# An antibody interface with a PilZ domain

A phenylalanine set between a glycine and a proline is the most distinctive residue of this site. It lies in a loop near the amino terminus of the target, a PilZ domain-containing protein from Methylobacteriaceae. The binder is an antibody Fv.

Target sequence: MSSHAGFPIDTPPTPGEVGLIAVDEHTSIGCWVHDISAQDVEIVVPDASLVPDVFMLTSSAKESIKVCRTLWRTDEMIGARQL

Starting Fv: VH: QVQLPESGPRLVKPSETLSLTCSVSGESISNRWLIWTWIRQHPGKGLEWIGNIIYNGQTKYSPSLKTRLTISIDTSKNQFYLRLNSATAADTAVYYCARARAILIRGFLYPDGMDVWGQGTTVTVSS VL: DIVMTQSPLSLPVTPGEPASISCRSSQSPEDEIYEKLLDWYLQKPGQSPQLLIYLASNRASGVPDRFSGSGSGTYFTLKISRVEAEDVGVYYCMQEAEVPLTFGQGTKVEIK

Here is the predicted structure of the unmutated complex.
């Protein structure tokens, strides 16, 4: 893309809290979690393609497990709704 | 509720600078997941993108306006601004500010839909 | 520049019937992830535009489920399953992948 619309970043944005996505019984993916509304979150991950459409998310501050459904994803980000 | 009222002079003389302010309430303009936008609409015409700015002052400008255009941000006042130098009658339009969410793709923050818009302000460039 | 071409430009509708608007881009981005940076907006008479669809197919908050978006590559469609009187106005598609960001010319939807 010769004139892309994106803004470069030097480091990933960290607007929310640290979280974990359970991928399988042996693997979890670290992420950053940004609350958009009471039920919607935006999640930054290194590789969003590794995250299933429905996933379990924990955050360090809440110490609880949330089940989320993916609404959209990019390479490094997932928009999801808590069930 | 997030609101984005536009303000500034409604009448601008040719060759002078068109200057507008978008005052953001209900949300911090420093939010790193948001992109702040100027759009205009000429009388009886469609929408035209002017430019985008993020919290740290980085901008993307419409190439057709770039040589006359400055968009800036003041996080302490929770405002962002449009300046368009050397105004002509062709700059007569309704001007909107808007908020877009950002999506991170391969280390770049892209706009992802303008989900909040100001009410618009009409600027007329005339003698 | 990516030119966004909408069809039709004028769409008279009868309430209760479906409506469909298409949007074609003059070129597609290198990677298919970027082609989905496409929005749909409605500008009702006398109002600011409002977001209906983002990322080609996701409904914005508060948008009724009679609105749906689809498409990929260079061809995108907005569908209204059952048009209501409040749906009148001008519909715009917009691409956000490349500078300048560009809108379609608009499709005026009105009750016939």
């Amino acid at each position: 893309m010769s004139s892309h619309a994106g803004f470069p970043i030097d480091t990933p944005p960290t607007p929310g809290e640290v979280g974990l996505i359970a991928v399988d019984e042996h693997t979890s993916i670290g992420c950053w979690v940004h609350d958009i509304s009471a039920q919607d979150v935006e999640i930054v991950v290194p590789d969003a393609s590794l995250v299933p459409d429905v996933f379990m998310l924990t955050s360090s501050a809440k110490e609880s497990i949330k089940v989320c459904r993916t609404l959209w994803r990019t390479d490094e980000m997932i928009g999801a709704r808590q069930l | 509720q997030v609101q984005l009222p536009e303000s500034g002079p409604r009448l601008v003389k040719p060759s002078e600078t068109l200057s507008l302010t978008c005052s953001v309430s209900g949300e911090s303009i420093s939010n790193r997941w948001l992109i702040w936008t100027w759009i205009r609409q000429h009388p009886g015409k469609g929408l035209e993108w002017i430019g985008n700015i993020i919290y740290n002052g980085q901008t993307k400008y419409s190439p057709s306006l770039k040589t006359r255009l400055t968009i800036s941000i003041d996080t302490s006042k929770n405002q962002f601004y449009l300046r368009l130098n050397s105004a002509t009658a062709a700059d007569t339009a309704v001007y909107y500010c808007a908020r877009a969410r950002a999506i991170l793709i391969r280390g770049f923050l892209y706009p992802d839909g303008m989900d909040v818009w100001g009410q618009g302000t009409t600027v007329t460039v005339s003698s | 520049d990516i030119v966004m071409t909408q069809s039709p430009l004028s769409l008279p509708v009868t309430p209760g019937e479906p409506a469909s608007i298409s949007c074609r881009s003059s070129q597609s981005p290198e990677d298919e992830i970027y082609e989905k940076l496409l929005d749909w907006y409605l500008q009702k008479p006398g109002q600011s535009p409002q977001l209906l669809i983002y990322l080609a197919s996701n409904r914005a908050s508060g948008v009724p489920d009679r609105f749906s978006g689809s498409g990929s590559g260079t061809y995108f469609t907005l569908k209204i399953s059952r048009v209501e009187a409040e749906d009148v106005g001008v519909y715009y598609c917009m691409q956000e992948a490349e500078v300048p960001l560009t809108f379609g010319q608009g499709t005026k939807v009105e009750i016939k």

All structures and effects described here come from computation, and none from experiment. H: and L: mark the antibody's heavy and light chains, each numbered sequentially, and unprefixed residues belong to the target. Each mutant is compared with the template, the best design so far.

At the outset, CDR-H2 surrounds that phenylalanine, Phe7, and CDR-H3 runs alongside it while also reaching Glu42 and the loop from Thr74 to Glu76. The light chain meets Ser3, Ala5 and Trp72.

## The rim of the amino-terminal loop

The first mutant has lysine in place of H:Arg101 and glutamate in place of H:Tyr110, and is less likely to bind, by the model. In the template, the arginine forms a salt bridge with Glu42, while the tyrosine covers His4, Ala5 and Gly6 and hydrogen-bonds to His4. The mutant cannot be placed reliably. Losing the aromatic cover or shortening the basic side chain could be responsible.

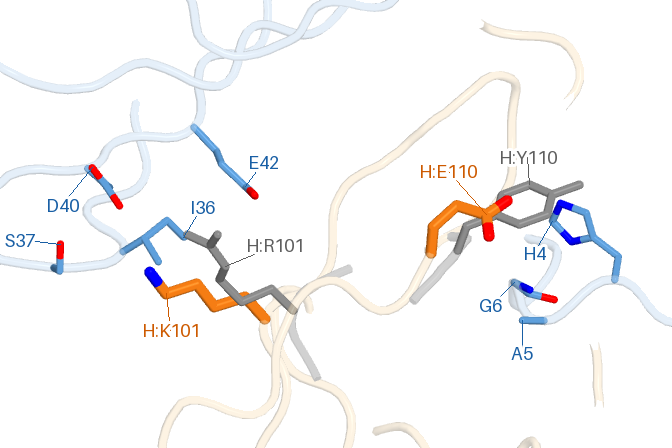
Lysine in place of H:Arg101 and glutamate in place of H:Tyr110 near His4, Ala5, Gly6 and Glu42, with old side chains gray, new ones orange and target residues blue. Each close-up shows one of several predicted models, with close polar atoms joined by dashes; the description keeps to bonds found in a majority of the models.

Tyrosine in place of L:Leu101, in CDR-L3, is expected to reduce affinity. The leucine only grazes Ala5, and the mutant yields no dependable complex. That slight contact does not explain the setback.

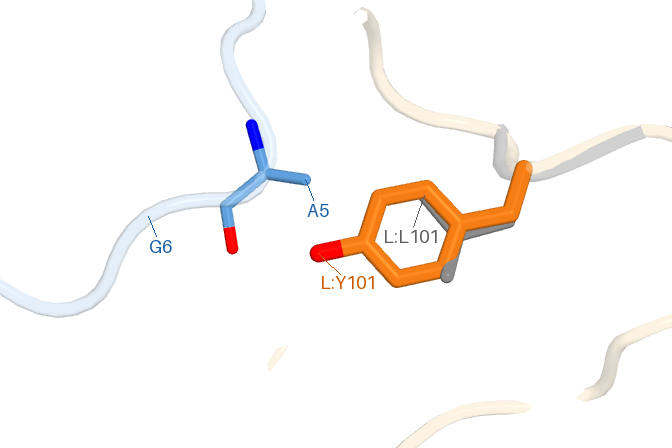
Tyrosine in place of L:Leu101 beside Ala5 and Gly6, overlaid on the template's pose.

With valine in place of H:Ile53, in CDR-H2, predicted affinity is essentially unchanged. Both side chains merely brush Phe7, so the missing carbon probably contributes little. The template is kept.

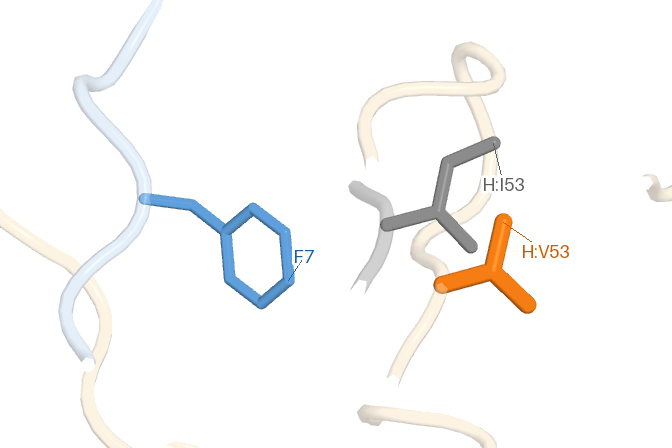
Valine in place of H:Ile53 near Phe7.

Valine in place of H:Pro111 makes the antibody less likely to bind, by the model. The proline has only a glancing contact with Ala5, yet without it the binding position becomes uncertain. Its ring restricts the backbone and may help to shape CDR-H3.

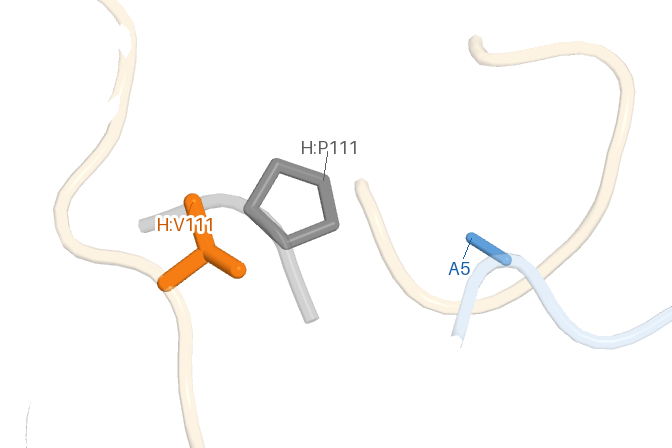
Valine in place of H:Pro111 near Ala5, overlaid on the template's pose.

## The surface from Phe7 to Pro15

Glycine in place of H:Arg32, together with phenylalanine in place of H:Leu104, is expected to enhance affinity. The leucine rests against Ile9, whereas the larger ring also reaches Thr11, Pro12, Glu76 and Met77. In CDR-H1, the arginine skims Pro13, and the glycine skims Pro13 and Pro15. H:Trp33 and H:Gln58 gain hydrogen bonds to the backbone of Pro13 and Pro8, respectively. Fuller coverage of a largely nonpolar patch is a plausible cause, although the mutations are not tested separately. This mutant becomes the template.

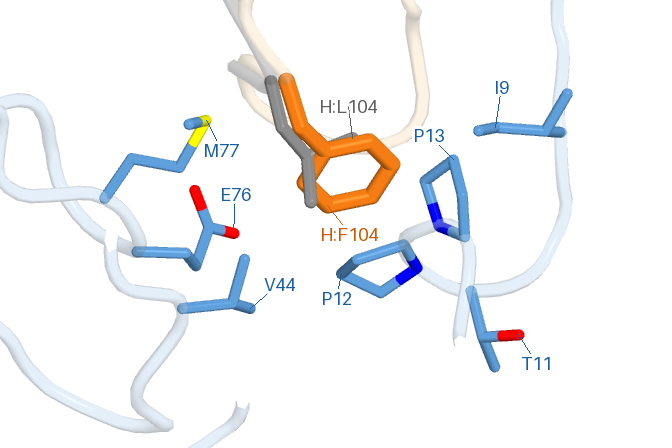
Phenylalanine in place of H:Leu104 among Ile9, Thr11, Pro12, Glu76 and Met77.

The next mutant carries phenylalanine in place of H:Ile54 and tryptophan in place of H:Gln58. It is far less likely to bind, by the model. Both original residues lie against Phe7, and the glutamine also bonds to the Pro8 backbone. No trustworthy arrangement emerges with the aromatic pair, which may crowd a space that Phe7 already fills.

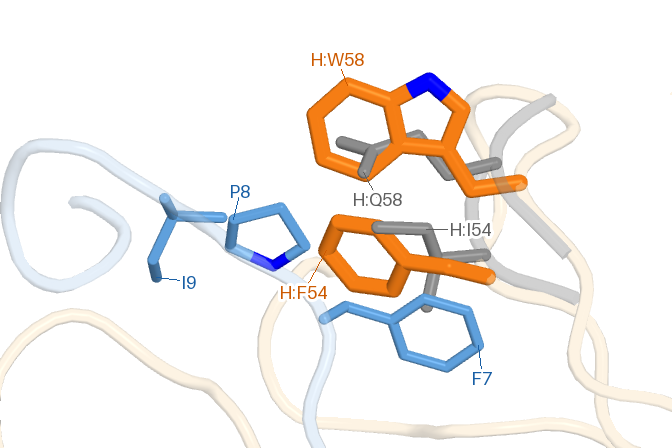
Phenylalanine in place of H:Ile54 and tryptophan in place of H:Gln58 around Phe7, Pro8 and Ile9.

Arginine in place of H:Asn31, with alanine in place of H:Gly32, is expected to reduce affinity. The asparagine's faint contact with Pro15 gives way to an equally faint one between arginine and His34. The alanine sits more firmly against Pro13 than glycine does, and L:Tyr54 gains contact with Trp72. These contacts do not account for the decline.

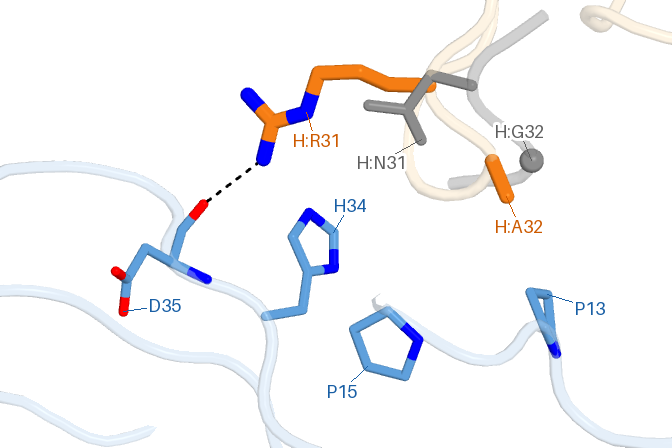
Arginine in place of H:Asn31 and alanine in place of H:Gly32 near Pro13, Pro15 and His34.

Methionine in place of H:Leu109 and tyrosine in place of H:Pro111 together are expected to reduce affinity sharply. In the template, the leucine pairs its backbone with that of Phe7 and lays its side chain on Ile9 and Pro13, while the proline meets Ala5. The mutant has no well-defined placement. The result again fits a structural role for the proline, but the more flexible methionine may share the blame.

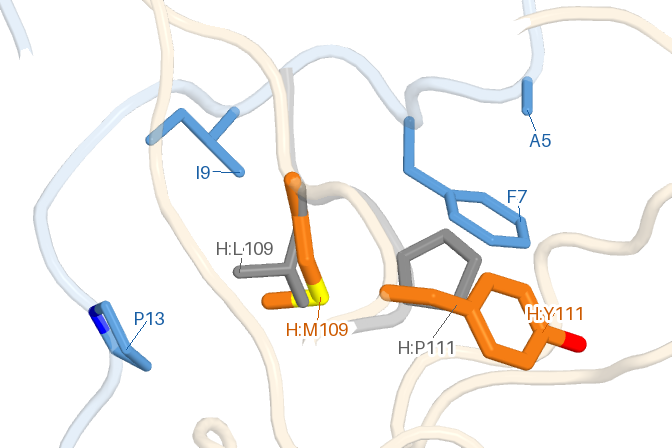
Methionine in place of H:Leu109 and tyrosine in place of H:Pro111 near Ala5, Phe7, Ile9 and Pro13.

## The strands bearing Glu42 and Trp72

With arginine in place of H:Asp112, the antibody is more likely to bind, by the model. The aspartate has no consistent partner on the target, but the arginine forms a salt bridge with Glu42. H:Arg101 gives up its own bridge to Glu42 and settles against Ile36. L:Tyr54 gains contact with Trp72, while H:Trp33 leaves Pro15. Since the salt bridge simply changes hands, the benefit may come from removing a negative charge near Glu42 and from the new packing. The mutation is carried forward.

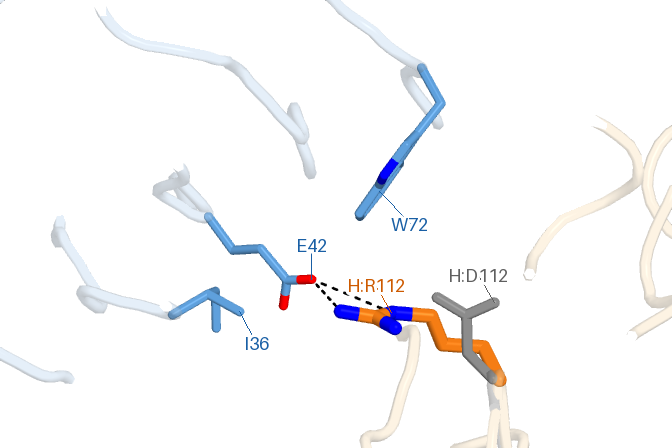
Arginine in place of H:Asp112 with Ile36, Glu42 and Trp72.

Combining tyrosine in place of H:Phe108 with phenylalanine in place of L:Asn58 is expected to reduce affinity. Either ring at H:108 contacts His4, Gly6, Phe7 and Pro8. In CDR-L2, the new phenylalanine presses against Leu71 and Trp72, which the asparagine scarcely reaches. The contacts leave the loss unexplained, and show that added hydrophobic contact need not improve a design.

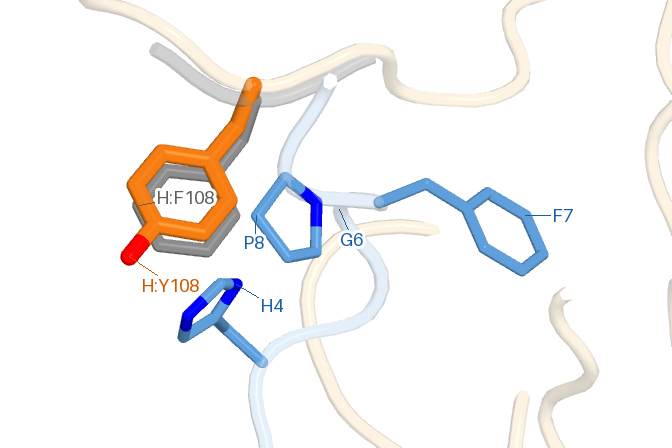
Tyrosine in place of H:Phe108 against His4, Gly6, Phe7 and Pro8.

## CDR-H3 and its neighboring loops

Threonine in place of H:Ile105, paired with tyrosine in place of L:Leu101, is expected to enhance affinity. Where isoleucine grazes Thr74, threonine nestles against it and hydrogen-bonds to Glu76, as suits a small hydroxyl side chain at an acidic loop. The tyrosine turns a marginal contact with Ala5 into close packing and a hydrogen bond to its backbone. L:Tyr34 gains a bond to His4 as H:Tyr110 loses one, and L:Ala97 releases Ala5.

Both mutations enter the template. The same tyrosine fares poorly alone in the starting design, so either its effect depends on the surrounding sequence or the threonine outweighs it.

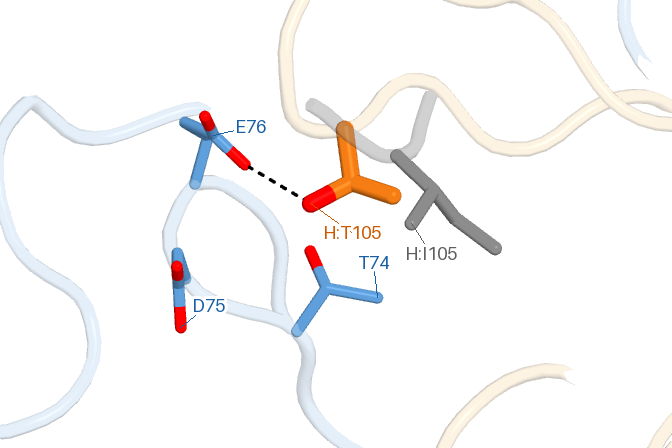
Threonine in place of H:Ile105 beside Thr74, Asp75 and Glu76.

Threonine in place of H:Leu109 leaves the antibody much less likely to bind, by the model. Backbone pairing with Phe7 survives, but the side chain no longer reaches Ile9 or Pro13. H:Phe104 also loses Thr11, and CDR-H1 shifts its contacts toward Pro15. This single mutation suggests that leucine's branched, nonpolar bulk matters here, consistent with the poor showing of the methionine-containing mutant.

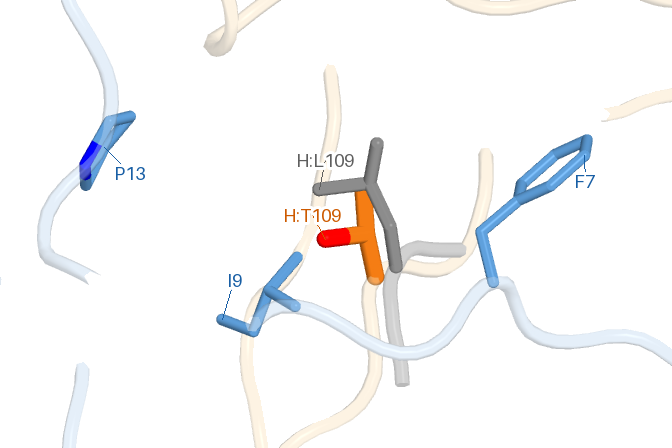
Threonine in place of H:Leu109 near Phe7, Ile9 and Pro13.

Lysine in place of H:Ile53 is expected to enhance affinity. In this template neither residue makes a lasting contact with the target. However, H:Tyr55 now meets Pro13, H:Gln58 meets Pro8 and L:Glu98 meets Ser3, while H:Phe104 loses Pro13. The effect is presumably indirect, perhaps an adjustment of CDR-H2 that the conservative valine does not produce. The lysine is retained.

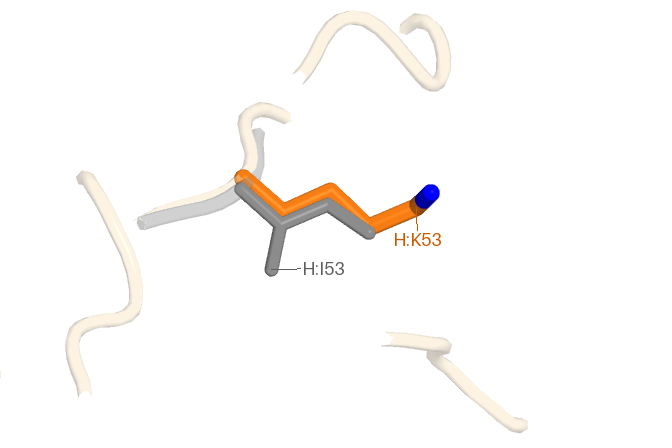
Lysine in place of H:Ile53, with no target residue near enough to be drawn.

A mutant with tyrosine in place of H:Phe108 and isoleucine in place of H:Met114 is about as likely to bind as the template, by the model, and is not adopted. The tyrosine preserves the contacts from His4 to Pro8, and neither residue at H:114 engages the target. This apparent tolerance casts suspicion on L:Phe58 in the earlier pairing, although the templates differ.

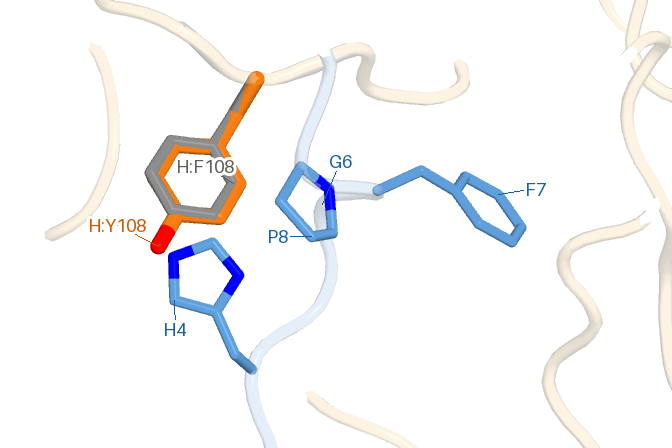
Tyrosine in place of H:Phe108 alongside His4, Gly6, Phe7 and Pro8.

Phenylalanine in place of H:Arg106, with arginine in place of L:Tyr34, is expected to reduce affinity. The phenylalanine keeps the backbone bond to Glu76 but exchanges a salt bridge with Asp75 for simple packing. The new arginine in CDR-L1 takes over the pairing with Asp75, and the tyrosine's bond to His4 is lost. Relocating the charge apparently fails to compensate for these losses.

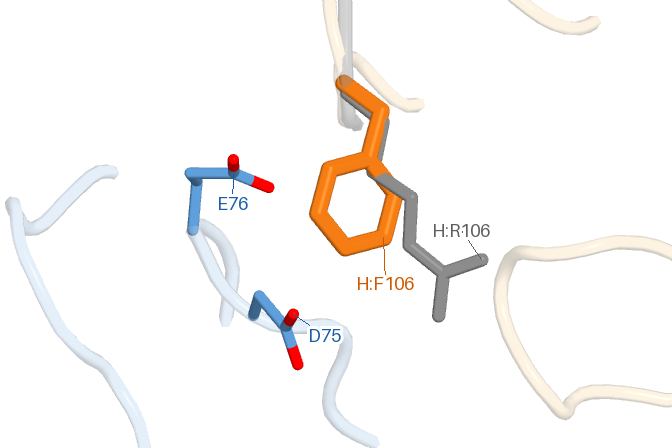
Phenylalanine in place of H:Arg106 beside Asp75 and Glu76.

## The assembled interface

The best design carries H:Gly32, H:Lys53, H:Phe104, H:Thr105, H:Arg112 and L:Tyr101. It is far more likely to bind than the starting antibody, by the model, and its interface is predicted with confidence.

Final Fv: VH: QVQLPESGPRLVKPSETLSLTCSVSGESISNGWLIWTWIRQHPGKGLEWIGNKIYNGQTKYSPSLKTRLTISIDTSKNQFYLRLNSATAADTAVYYCARARAIFTRGFLYPRGMDVWGQGTTVTVSS VL: DIVMTQSPLSLPVTPGEPASISCRSSQSPEDEIYEKLLDWYLQKPGQSPQLLIYLASNRASGVPDRFSGSGSGTYFTLKISRVEAEDVGVYYCMQEAEVPYTFGQGTKVEIK

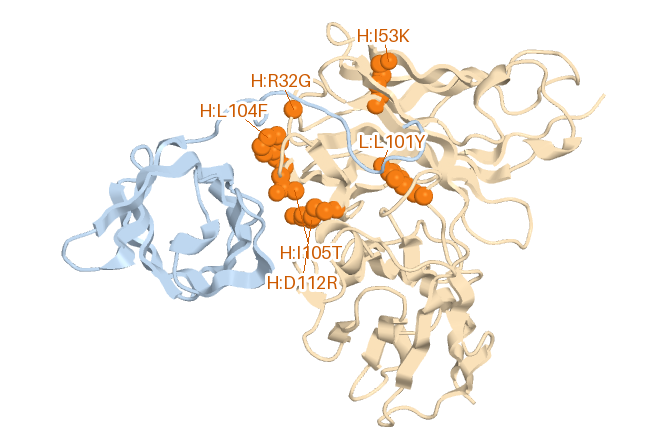
The final complex, with the target pale blue, the binder pale orange and side chains that differ from the start as orange spheres.

The predictions favor a close fit along the target's amino-terminal loop. H:Ile35, H:Asn52, H:Ile54, H:Gln58 and H:Lys60 enclose Phe7, while H:Gly107 and H:Leu109 pair with the target's backbone. The preferred designs have leucine at H:109 against Ile9 and Pro13, phenylalanine at H:104 over Ile9 and Pro12, and aromatic rings at H:108 and H:110 over His4 and Gly6. H:Trp33 spans the prolines and the adjoining strands, and H:Ile103, L:Tyr54 and L:Leu55 cover Trp72.

At the acidic positions, the model favors arginine at H:112 for Glu42, arginine at H:106 for Asp75 and a small hydroxyl side chain at H:105 for Glu76. Its results argue against a small polar residue at H:109, replacing H:Pro111, introducing bulky aromatics together at H:54 and H:58, or leaving an acidic side chain at H:112.